# Substitutions in a nanobody against AfaD

The target was the AfaD invasin protein from Enterobacterales.

Target sequence: MNNATAGARRWLFVLTGLLLTAAGAAQAGPVLQLTATPGLQAGQVRDGTLLMRGRVSSNDPHGGFRLWCATHAPGDSSVRCVLTGQRHAGNTLRVRLSGEGWQPGPPPEGGMMTFNAERSVAFRIEADGDQQAAADTWAMALSAATTD

Starting nanobody, numbered sequentially along the chain: EVQLVESGGRLVRTGGSLRLSCAASGYTFGTYIMGWFRQAPGKEREVVAAIKRRGGYTYYADSVKGRFTISRDNAKNTVYLQMNSLKPEDTAVYYCARFRQLGSNPGSPADYDYWGQGTQVTVSS

All structures and outcomes described here were computed from a structural model and, though plausible, have not been verified by measurement.

1. The first mutant carried R53S in the nanobody's CDR2, where the arginine lay against target D148 and hydrogen-bonded to its backbone. It scored below the starting design, which remained the working design. The model could not place the mutant reliably, so its contacts were unknown. Serine may have been too short to reach that backbone, and it also removed a positive charge beside an acidic residue.

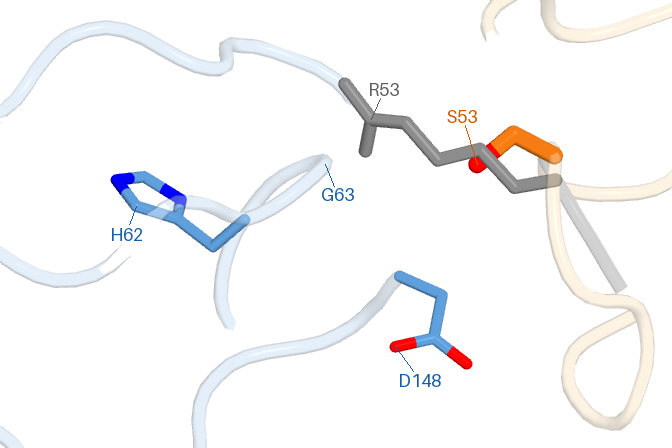
R53S beside target H62, G63 and D148, with the old side chain in gray, the new one in orange and target residues in blue. Only one of the repeated predictions is pictured each time, with dashes for its possible hydrogen bonds; the text goes by what most predictions agree on, which may be fewer bonds.

2. F99R replaced a CDR3 phenylalanine that only grazed target F115. Predicted affinity increased, and this mutant became the working design. The arginine packed against target F115 and hydrogen-bonded to its backbone, while binder S104 shifted from target N116 to E118. Arginine probably suited the site because it combines a long stem for packing with a hydrogen-bond donor, which phenylalanine's ring lacks.

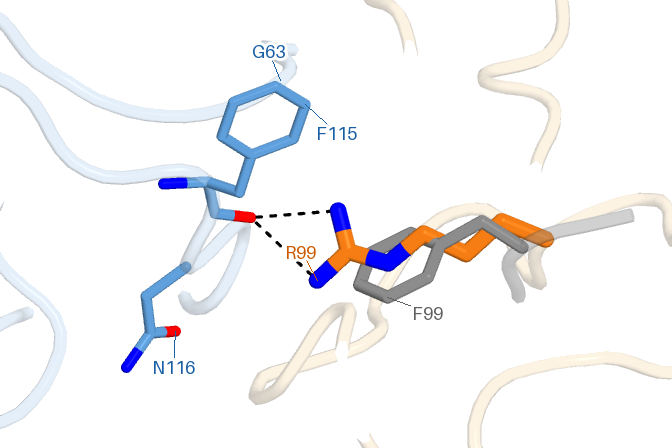
F99R with target G63, F115 and N116.

3. T58A altered a CDR2 residue whose main chain hydrogen-bonded to target Q103. This mutant was expected to be a weaker binder than the working design and was dropped. The main-chain bond survived, but binder K52 no longer packed against target T147. Threonine's branched side chain favors an extended backbone and may have helped position the neighboring loop.

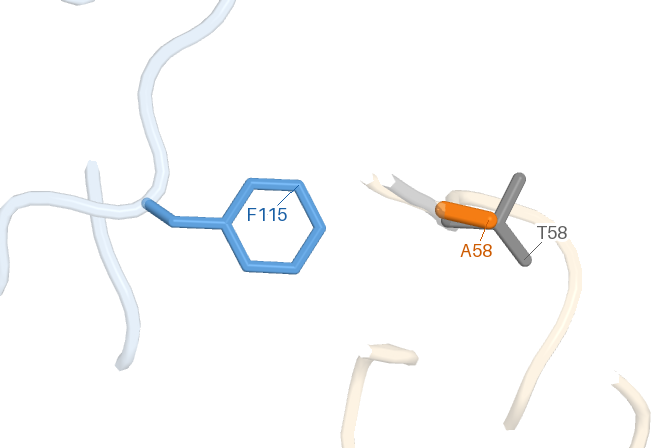
T58A shown with target F115.

4. K52S and R99G were made together. The CDR2 lysine had hydrogen-bonded to target T147 and the backbone of target G63 and T114, and lay against target F115, T147 and D148; the arginine had packed and hydrogen-bonded at target F115. The pair scored far below the working design and was discarded. No dependable binding geometry emerged. Two long, positively charged side chains had gone at once, and this mutant alone could not apportion the loss.

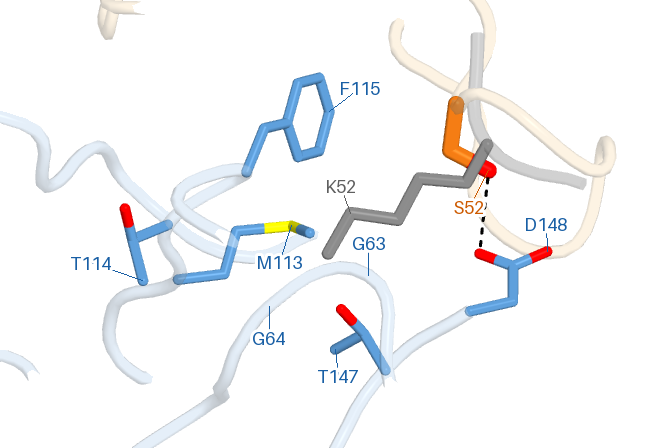
K52S among target G63, G64, M113, T114, F115, T147 and D148.

5. In the binder's CDR3, P106E replaced a proline that rested on target F115. Predicted affinity decreased sharply, so the proline stayed. The mutant's position on the target was uncertain. A likely explanation is that glutamate brought a charge against a nonpolar ring while freeing a stretch of loop that proline had constrained.

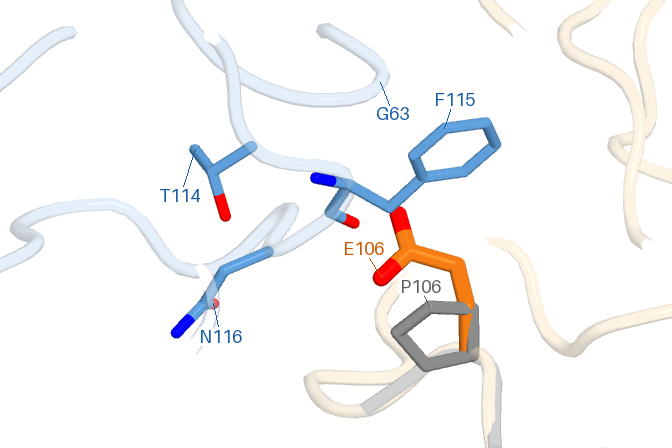
Binder P106E laid onto the earlier design's pose, with target G63, T114, F115 and N116.

6. Y59W enlarged a CDR2 aromatic residue that also packed against target F115. The mutant scored far below the working design and was not kept. The model settled on no clear arrangement for the complex. The larger indole may have fitted poorly among the surrounding side chains in this design, though there were no reliable contacts to confirm that.

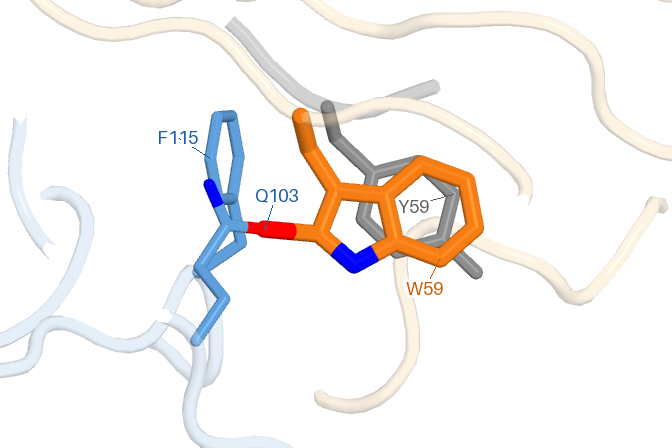
Y59W with target Q103 and F115.

7. R99Q put glutamine in place of the arginine that lay against target F115 and bonded to its backbone. The result was expected to be a much weaker binder, and arginine was retained. No trustworthy complex was obtained. Glutamine can also donate hydrogen bonds, so the loss suggested that arginine's reach or charge mattered as well.

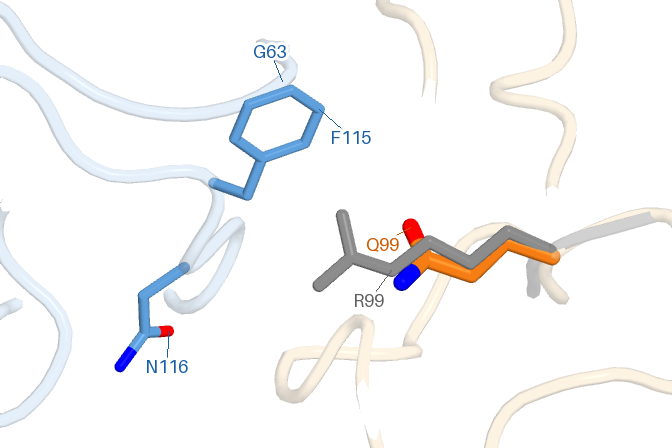
R99Q superimposed on the earlier design's pose, near target G63, F115 and N116.

8. L102P changed a CDR3 leucine that made only glancing contact with target A117 and E118. It scored below the working design and was set aside. The proline did pack against target A117, but binder I33 lost its contact with target G63. Proline's restricted backbone may have distorted the loop enough to outweigh the local gain.

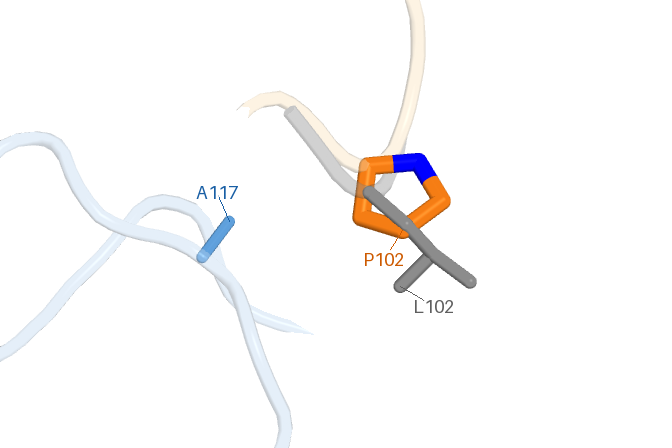
L102P beside target A117.

9. Y57N and T58L changed adjacent CDR2 residues. The tyrosine had lain across target P106, M113 and T147, and the threonine's main chain had bonded to target Q103. Predicted affinity decreased steeply, and neither substitution was carried forward. The model gave no reliable placement. Asparagine probably could not cover the largely nonpolar patch beneath the ring, but the leucine may also have contributed.

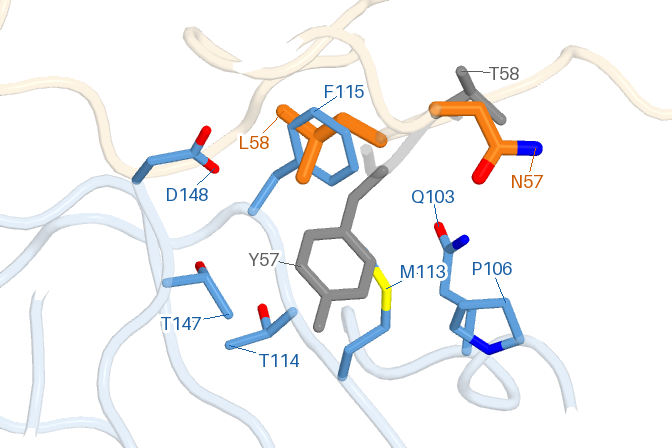
Y57N and T58L laid onto the earlier design's pose, with target Q103, P106, M113, T114, F115, T147 and D148.

10. K52S was next made alone, removing the lysine that hydrogen-bonded to target G63, T114 and T147 and packed against target F115, T147 and D148. The mutant scored above the working design and replaced it, so S52 now accompanied R99. The serine touched and hydrogen-bonded to target D148. Binder Y57 gained packing against target F115, whereas binder R99 lost its packing there but kept its hydrogen bond. A small hydroxyl side chain may have fitted more comfortably than a lysine, which is costly to immobilize and strip of water. The result also pointed to R99G as the damaging substitution in mutant 4.

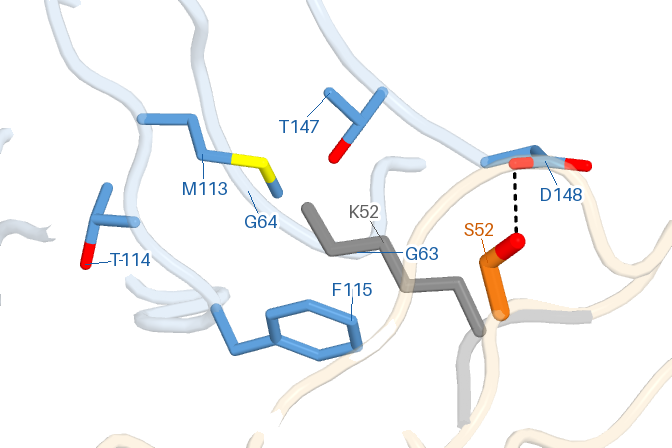
K52S surrounded by target G63, G64, M113, T114, F115, T147 and D148.

11. T58G and Y59N replaced the threonine whose main chain bonded to target Q103 and the tyrosine that lay on target F115. This pair was expected to be a much weaker binder, and the working design stood. Glycine preserved the main-chain bond, and asparagine touched both target residues and added a hydrogen bond to target Q103. The contacts therefore did not explain the loss; a looser backbone, the missing aromatic surface or both could have been responsible.

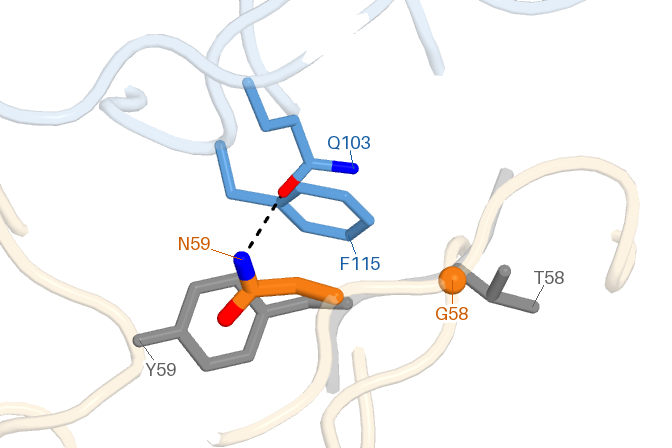
T58G and Y59N with target Q103 and F115.

12. R54S was combined with Y59W. The CDR2 arginine had engaged target D148 through packing, a salt bridge and a main-chain hydrogen bond, while the tyrosine lay on target F115. Predicted affinity decreased, and the pair was dropped. Serine kept the main-chain bond and added one from its side chain, but lost the salt bridge and packing. Tryptophan lay against target F115 and Q103 and bonded to the latter, and binder A50 gained contact with target F115. Tryptophan could thus be accommodated in this background, although either its bulk or the missing salt bridge may have carried a cost.

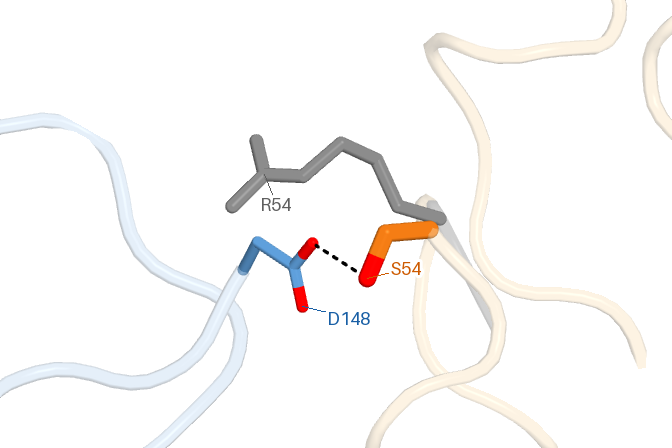
R54S beside target D148.

13. I33F and R99H changed two residues at target F115: the CDR1 isoleucine packed against it and the CDR3 arginine bonded to its backbone. The mutant scored far below the working design and went no further. Its binding geometry was unresolved. Phenylalanine may have crowded the target ring, and histidine may have fallen short of the backbone, but the effects could not be separated.

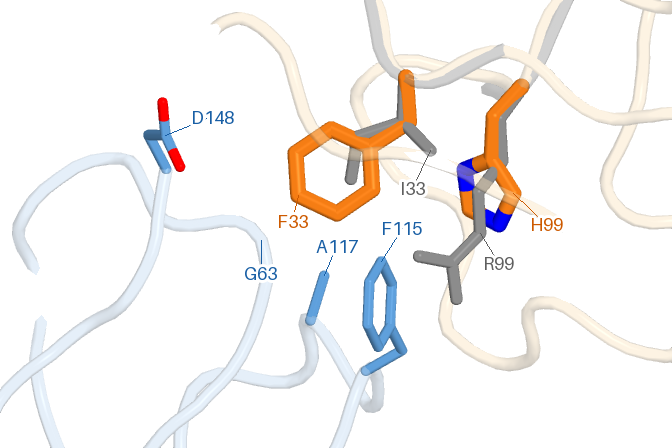
I33F and R99H overlaid on the earlier design's pose, with target G63, F115, A117 and D148.

14. R99F restored the starting phenylalanine in place of the arginine bonded to the backbone of target F115. There was a large decrease in predicted affinity, so arginine remained. Phenylalanine again only brushed target F115, although binder Y59 gained contact with target Q103. Arginine was therefore favored with either lysine or serine at binder position 52, plausibly because of its hydrogen bond.

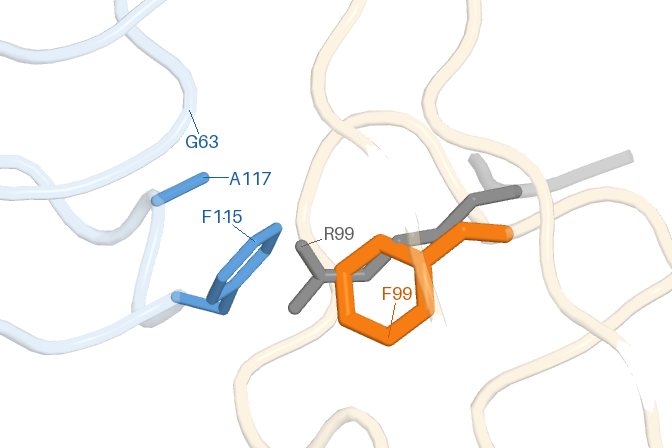
R99F near target G63, F115 and A117.

15. I51L and S104I paired a change in CDR2, where the isoleucine scarcely reached target F115, with one in CDR3, where the serine lay against target E118. This mutant was expected to be a stronger binder and became the working design. Binder L51 made no consistent target contact, I104 packed against both target N116 and E118, and binder R99 regained its packing on target F115. Wider coverage by I104 was a plausible cause, but an indirect effect of L51 could not be excluded.

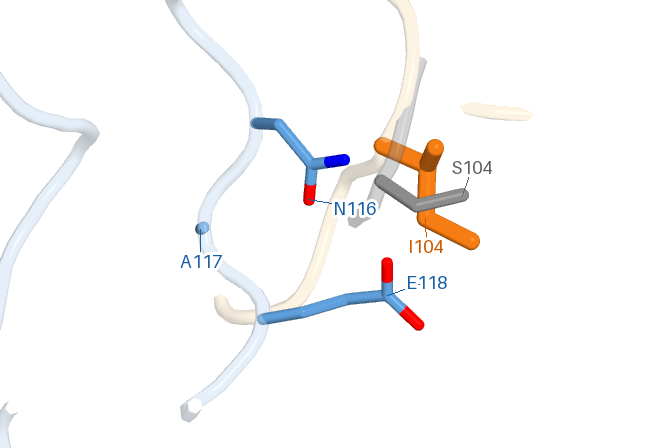
S104I with target N116, A117 and E118.

16. I104L exchanged the isoleucine spanning target N116 and E118 for its isomer. It scored far below the working design, which kept isoleucine. Leucine touched target E118 but no longer packed against target N116. Since the two side chains are alike in size and hydrophobicity, shape probably mattered, with isoleucine's branch close to the backbone better placed to meet both residues.

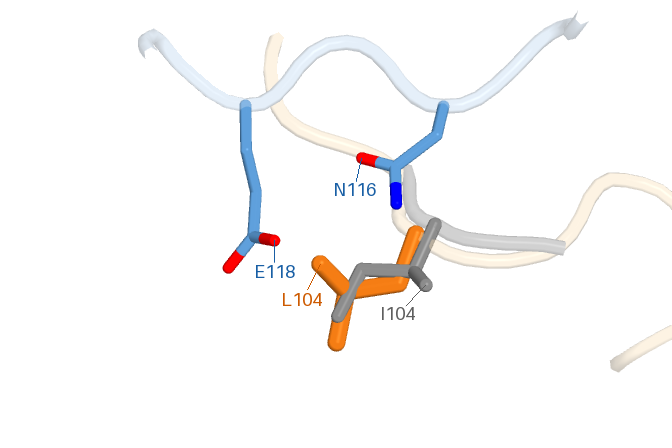
I104L beside target N116 and E118.

17. Y57F removed the hydroxyl from the tyrosine lying against target R66, P106, M113, F115 and T147. Predicted affinity decreased, and tyrosine was retained. Phenylalanine touched the same residues, so the contacts offered no explanation. The hydroxyl may have suited the polar edge of this patch, although no hydrogen bond from it was identified.

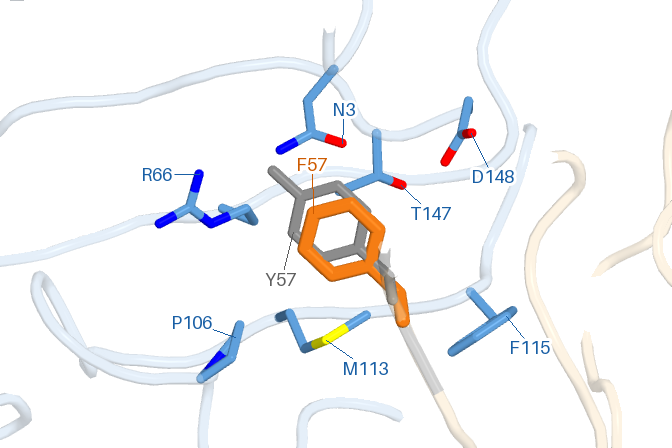
Y57F among target N3, R66, P106, M113, F115, T147 and D148.

The best design was mutant 15, which differed from the start by I51L, K52S, F99R and S104I. It scored far above the starting design, and its interface was predicted with confidence.

Final sequence: EVQLVESGGRLVRTGGSLRLSCAASGYTFGTYIMGWFRQAPGKEREVVAALSRRGGYTYYADSVKGRFTISRDNAKNTVYLQMNSLKPEDTAVYYCARRRQLGINPGSPADYDYWGQGTQVTVSS

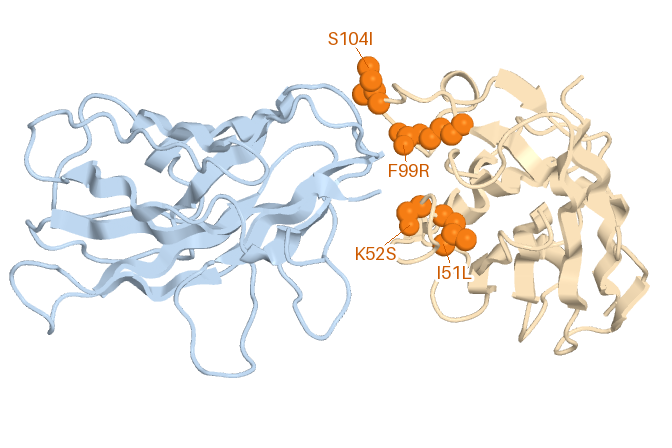
The final complex, with the target in pale blue, the binder in pale orange and side chains that differ from the start as orange spheres.

The predictions favored a binder that surrounded target F115 with nonpolar and aromatic surface, supplied by binder I33, Y57, Y59 and P106, and reached its backbone with arginine at position 99. On one side, they favored a small hydrogen-bonding serine at binder position 52, which joined R53 and R54 around target D148. Tyrosine at position 57 covered the patch around target P106 and M113, and threonine was preferred at 58, although its bond to target Q103 came from the main chain. In CDR3, binder G103 paired backbone to backbone with target A117, and the beta-branched I104 spanned target N116 and E118.

The predictions argued against phenylalanine, glutamine or glycine at binder position 99, glutamate at 106, proline at 102 and serine at 53. Even the conservative Y57F and I104L were disfavored, as was every mutant that replaced Y59. Additional hydrogen bonds were not a dependable guide: this target appeared to reward side chains whose length and shape matched the site.